# Design review of a minibinder against Anabaena CcbP

The target was the calcium-binding protein CcbP from Anabaena.

Target sequence: MTRAEKDEEREERIEMRIIVDTYSPEEQAWGWCEYLDDTMDFPFEARCVTEQEESPLEEGETVRVVGMSPTDPTLSQMFVTIEWMDRTLGVPLEQLEPIEASSKTDQAIADWQYWLDR

Starting binder sequence: LKNLKKFLEEVKKEGTEGAALFVKYSEEAAGSLEKFYTEVFQKIMTDPKLEKGIFRYIRYFFRALRALEADKAAQ

The two are predicted to dock like this:
Amino acid sequence: MTRAEKDEEREERIEMRIIVDTYSPEEQAWGWCEYLDDTMDFPFEARCVTEQEESPLEEGETVRVVGMSPTDPTLSQMFVTIEWMDRTLGVPLEQLEPIEASSKTDQAIADWQYWLDR
Amino acid sequence: LKNLKKFLEEVKKEGTEGAALFVKYSEEAAGSLEKFYTEVFQKIMTDPKLEKGIFRYIRYFFRALRALEADKAAQ
């Protein structure tokens, strides 16, 4: 529940799969990008839960998430590619809440939230 | 370029066209670290034949870069 709560299974997954053989923050961010891309079951539906200046999405809008975006991943922000109004664009993953997504998709997103809350 | 060639032989074992292209681009750019960093990364981002595995090839890129760094330090 709190950001301080440890989850040993998730910690092992981070260290042994997600950031394994990485040395810099940049490399770790790409490791996260690869893990998220490999683990989540695209496409999935999601709802915008927060508005951001660089994104056209409004709170409450439903979008189809179709993949990870290779645009400037950092250890604090990942981008996903969405289909929206017959267009394809990148938006921050943190803007979105999945709707009835697979358990693997939910796990990947929860792993990323856990990392952000560390 | 002992370390780079050793790593690229491992990448070739994937057996895909994308892996073969990654190896080709890495060998072509191995003349300098700066050329390697800019050119191989750019190829991964722009070559449609690498698109499906883009994040995997980015991870390979960092491994290859470290191998090349080790090779250049030994010269």

All structures and binding effects were computed, not measured.

1. The first mutant had arginine in place of Phe55 and asparagine in place of Arg66, both in binder helix 4. Phe55 had lain against the target's Trp30, Cys33, Glu34, Asp37, Met68, Ser69 and Pro70. Arg66 had touched target Tyr23, hydrogen-bonded to the Asp21 backbone and formed a salt bridge with Glu27. Predicted binding worsened greatly. No reliable pose emerged; burying a charge and removing a salt bridge were both plausible causes.

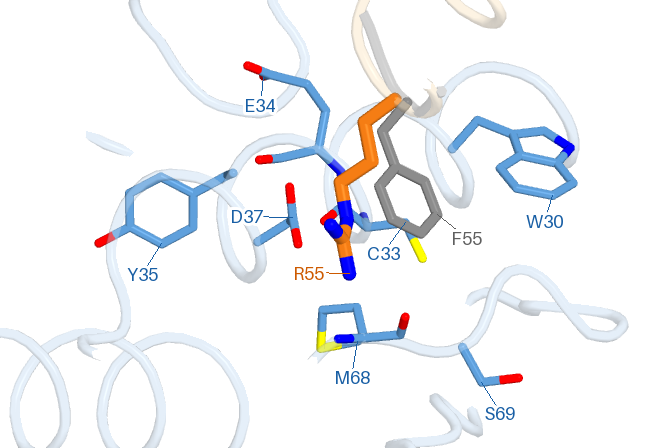
Arginine (orange) in place of Phe55 (gray), overlaid on the starting pose, with target residues including Trp30, Glu34 and Met68 in blue. The close-ups each come from a single predicted structure, whose polar contacts are dashed; a bond that most other predictions lack is treated as absent in the text.

2. Tyrosine went in place of both Ile58 and Phe62 in helix 4. Both had touched target Trp30, and Phe62 also Glu26 and Glu27. Modelled engagement fell far below the incumbent's. The complex was uncertain, but extra bulk and hydroxyl groups may have fitted poorly around Trp30.

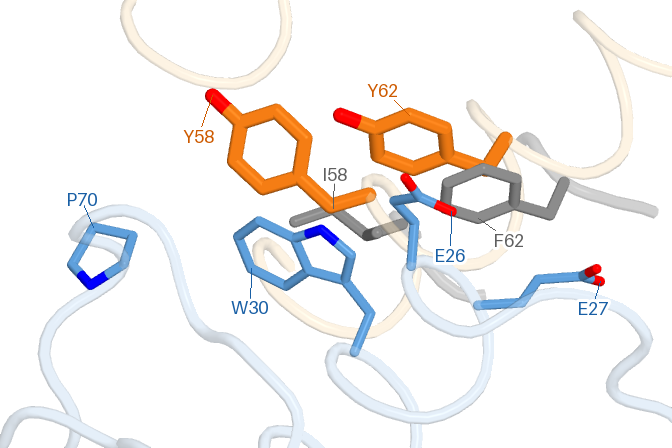
Tyrosines in place of Ile58 and Phe62, with target Glu26, Glu27, Trp30 and Pro70.

3. Histidine went in place of Phe62, the ring against target Glu26, Glu27 and Trp30. The edit severely compromised predicted affinity. With no dependable pose, the inference was that a smaller, polar ring could not supply phenylalanine's hydrophobic packing.

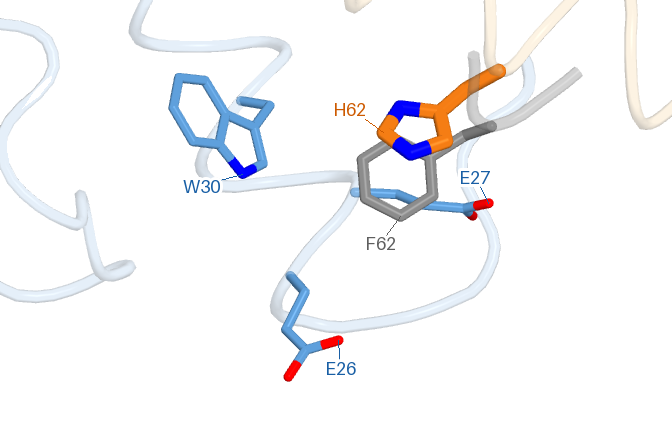
Histidine in place of Phe62, with target Glu26, Glu27 and Trp30.

4. Valine went in place of Ile58, which had rested on target Trp30. When this edit was introduced, computed binding declined steeply. The binder could not be placed with confidence. Valine is only one carbon smaller, which suggested that the packing here needed isoleucine's full reach.

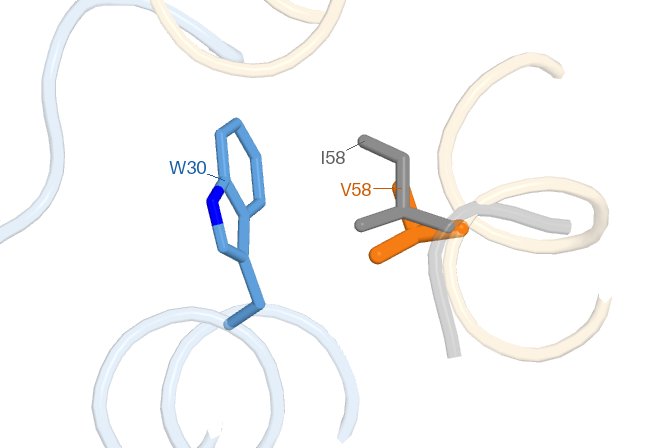
Valine in place of Ile58, overlaid on the incumbent's pose, with target Trp30.

5. This mutant had tryptophan in place of Met45 in helix 3, and leucine in place of both Phe55 and Phe62. Met45 had touched target Pro70, and both phenylalanines had met Trp30. Following these edits, the binder was predicted to bind far more weakly. No trustworthy pose remained, and possible crowding at Pro70 could not be separated from the loss of the phenyl rings.

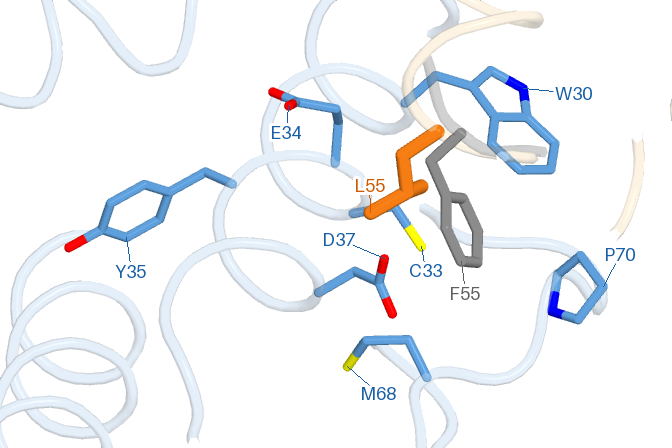
Leucine in place of Phe55, overlaid on the incumbent's pose, with target Trp30, Met68 and Pro70.

6. Aspartate went in place of Ser32, a binder loop residue without stable target contact, and arginine in place of Ile54, which had touched target Pro70 from helix 4. The pair was predicted to enhance affinity, and this mutant became the incumbent. Neither new residue held a contact, so contacts did not explain the gain. Arginine may have suited the acidic target at long range, but neither edit was tested alone.

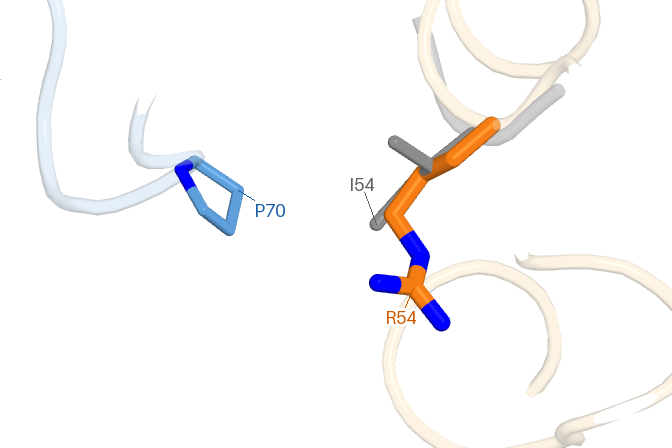
Arginine in place of Ile54, with target Pro70.

7. Glutamine went in place of Phe62, which had covered target Glu26, Glu27 and Trp30. Predicted binding worsened. Gln62 touched only Glu27, while binder Arg66 gained a salt bridge to target Asp21. The new ion pair apparently did not repay the lost packing.

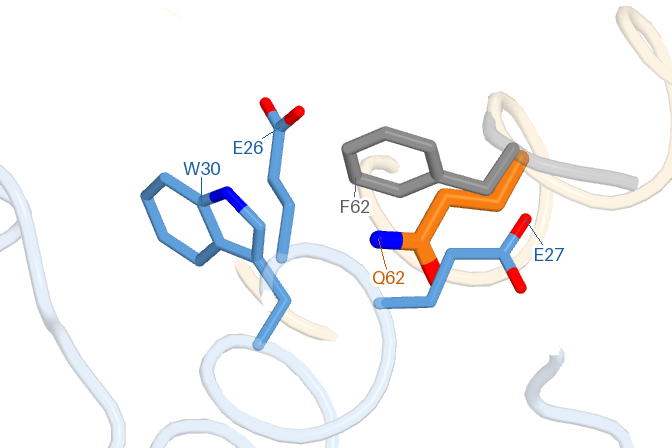
Glutamine in place of Phe62, with target Glu26, Glu27 and Trp30.

8. Helix 4 received glutamine in place of Arg59 and alanine in place of Arg66. Arg59, though near the target's like-charged Arg17, had hydrogen-bonded to the Ile18 and Val20 backbones, touched Gly31, and both packed and paired with Glu34. Arg66 had met target Tyr23 and Glu27. Computed engagement was greatly reduced relative to the incumbent. No clear pose was found, perhaps because short, neutral side chains could replace neither salt bridge.

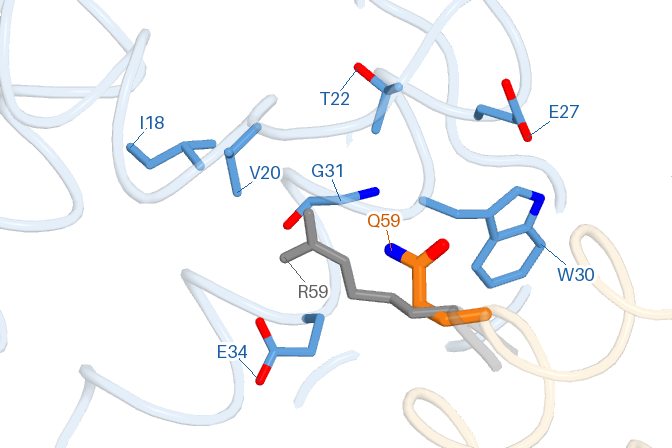
Glutamine in place of Arg59, with target Ile18, Val20, Gly31 and Glu34.

9. Histidine went in place of Arg59, the link to target Glu34 and the Ile18 and Val20 backbones. This edit alone badly compromised predicted affinity. The binder's placement was unresolved. Histidine, shorter and mostly uncharged, probably could not span the target's backbone and carboxylate as arginine had.

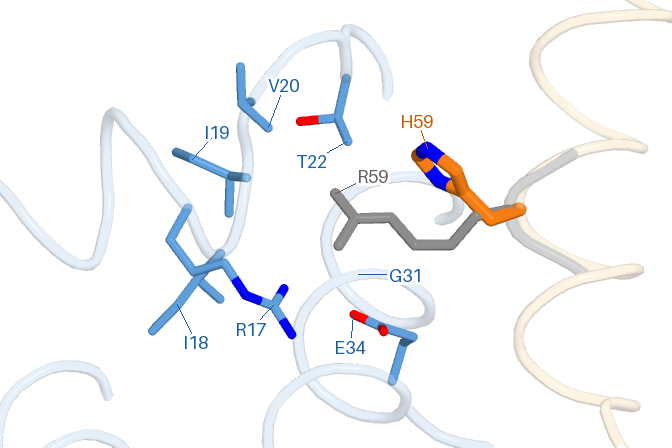
Histidine in place of Arg59, with target Arg17, Ile18, Val20 and Glu34.

10. This mutant had methionine in place of N-terminal Leu1, lysine in place of Tyr37 in helix 3, and phenylalanine in place of Lys72 in helix 4. Only Tyr37 had held a contact, a hydrogen bond to target Glu26. With these edits introduced, modelled binding improved, and all were carried forward. None of the new residues touched the target consistently. Lys37 may have been attracted to Glu26, but the cause remained open.

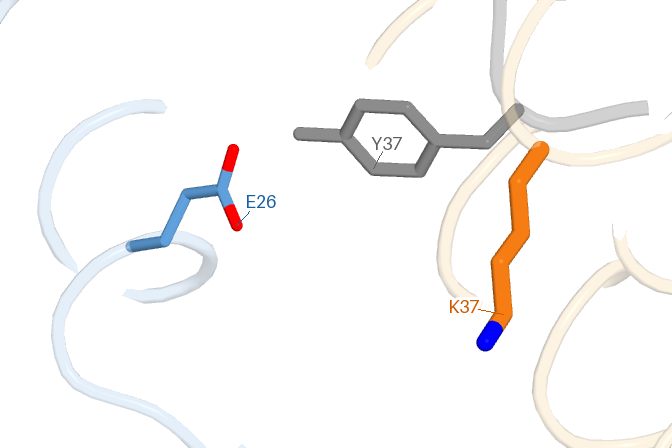
Lysine in place of Tyr37, with target Glu26.

11. Methionine went in place of Phe61, a helix 4 residue with no lasting target contact. Following the edit, the binder was expected to bind more strongly, and it became the incumbent. Met61 also stayed off the target, but binder Lys37 now formed a salt bridge with target Glu26. Repacking within the binder may have positioned helix 3 better.

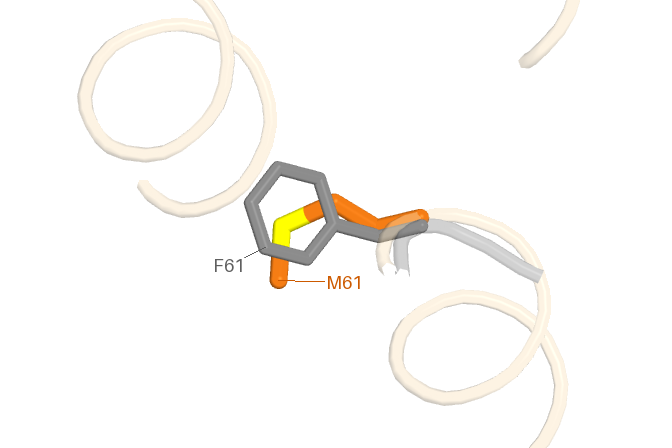
Methionine in place of Phe61, with no target residue near enough to draw.

12. Leucine went in place of Arg66, which had engaged the target's Asp21 backbone, Tyr23 and Glu27. The change was computed to reduce affinity greatly. Leu66 still touched Tyr23 but made neither the hydrogen bond nor the salt bridge, suggesting that packing alone was insufficient here.

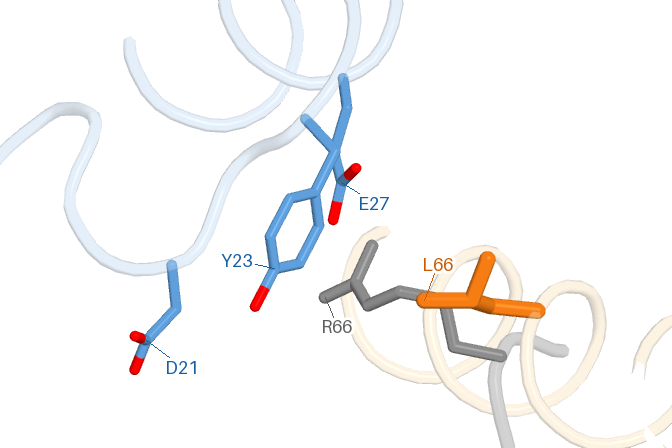
Leucine in place of Arg66, with target Asp21, Tyr23 and Glu27.

13. Arginine went in place of both Lys37 and Phe62, and methionine in place of Arg59. Lys37 had paired with target Glu26 and Arg59 with Glu34, while Phe62 had lain on Trp30. Predicted binding worsened sharply. No credible pose emerged. Positions 59 and 62, each sensitive to single edits, were the likelier causes.

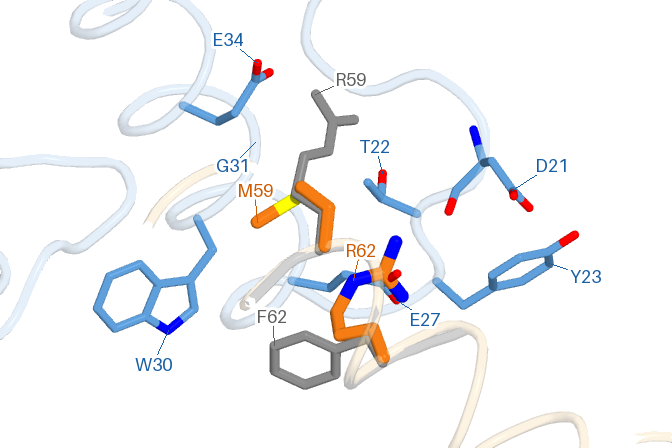
Methionine in place of Arg59 and arginine in place of Phe62, overlaid on the incumbent's pose, with target Glu27, Trp30 and Glu34.

14. This mutant had tyrosine in place of Phe41 in helix 3, glutamate in place of Phe62 and leucine in place of Arg66. Both rings had touched target Trp30, and Arg66 had paired with Glu27. Modelled engagement dropped far below the incumbent's. The pose was unreliable. Glu62 may have repelled target Glu26 and Glu27, although Leu66 alone had already been costly.

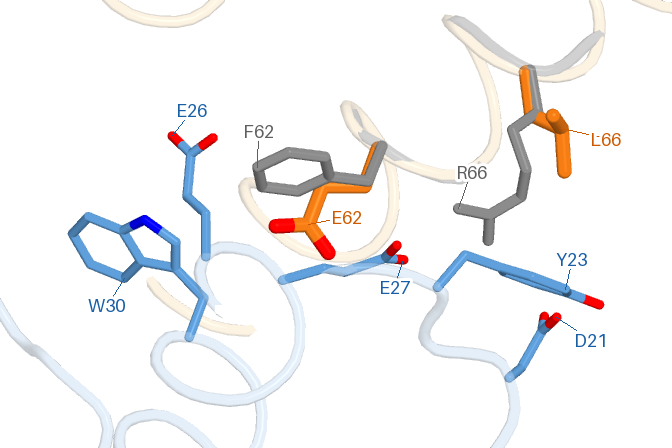
Glutamate in place of Phe62 and leucine in place of Arg66, overlaid on the incumbent's pose, with target Tyr23, Glu26 and Glu27.

15. Serine went in place of Phe41, and tryptophan in place of both Phe55 and Phe62, all formerly against target Trp30. The edits heavily compromised predicted affinity. The tryptophans kept the same target partners, whereas Ser41 lost contact. Uncovering Trp30 may have been responsible, or the larger rings may have fitted less well.

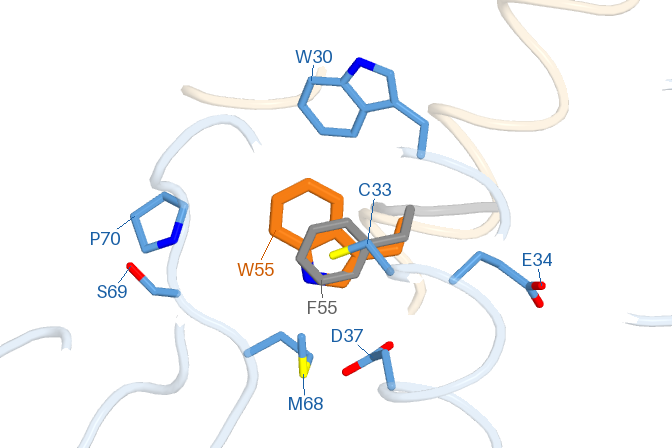
Tryptophan in place of Phe55, with target Trp30, Cys33, Met68 and Pro70.

16. Leucine went in place of Phe62, which had touched target Glu26, Glu27 and Trp30, and lysine in place of Arg66, which had reached Asp21, Tyr23 and Glu27. With both introduced, computed binding declined greatly. Leu62 kept its partners, but Lys66 held none. Binder Arg56 now touched target Glu34, while binder Arg59 moved away from target Arg17 and lost its hydrogen bonds to Ile18 and Val20. Helix 4 had possibly shifted.

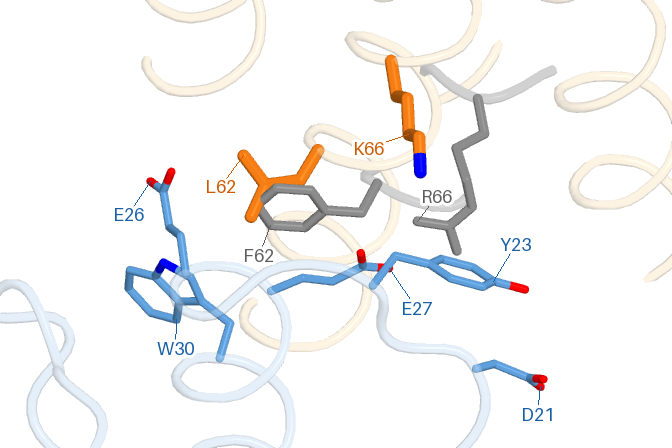
Leucine in place of Phe62 and lysine in place of Arg66, with target Tyr23, Glu27 and Trp30.

17. Leucine went in place of Phe41, a neighbour of target Trp30, and lysine in place of Arg66, the partner of target Asp21, Tyr23 and Glu27. Following these edits, the binder was predicted to bind more weakly. Leu41 lost Trp30, and Lys66 kept Tyr23 and the Glu27 salt bridge but not the Asp21 hydrogen bond. Either loss could have mattered.

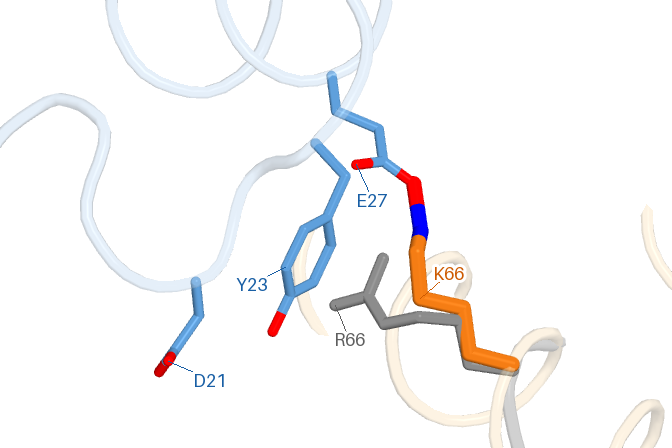
Lysine in place of Arg66, with target Asp21, Tyr23 and Glu27.

The best design was mutant 11, carrying Met1, Asp32, Lys37, Arg54, Met61 and Phe72. It was predicted to bind far better than the starting design, with a confidently modelled interface.

Final binder sequence: MKNLKKFLEEVKKEGTEGAALFVKYSEEAAGDLEKFKTEVFQKIMTDPKLEKGRFRYIRYMFRALRALEADFAAQ

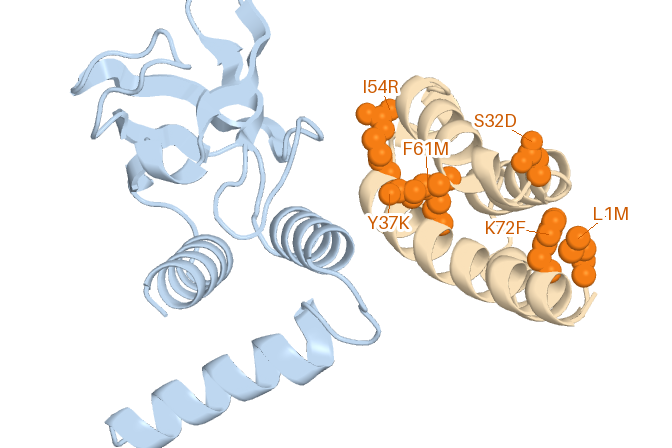
The final complex, with the target pale blue, the binder pale orange and side chains that differ from the start as orange spheres.

The predictions favored a close-fitting hydrophobic cluster around target Trp30, made of binder Phe41, Phe55, Ile58 and Phe62, with Met45 against target Pro70. Single edits supported isoleucine at 58 and phenylalanine at 62; positions 41, 45 and 55 were changed only in combination.

They also favored arginine at binder positions 59 and 66, where it combined a salt bridge, to target Glu34 and Glu27 respectively, with hydrogen bonding to the target backbone. Binder Lys37 and the unedited Arg63 added salt bridges to target Glu26 and Asp21.

The edits to avoid, by these predictions, were shortening Ile58, making position 62 polar and replacing Arg59 or Arg66. Every predicted gain left those residues intact and came from edits at the margin of the interface or away from it.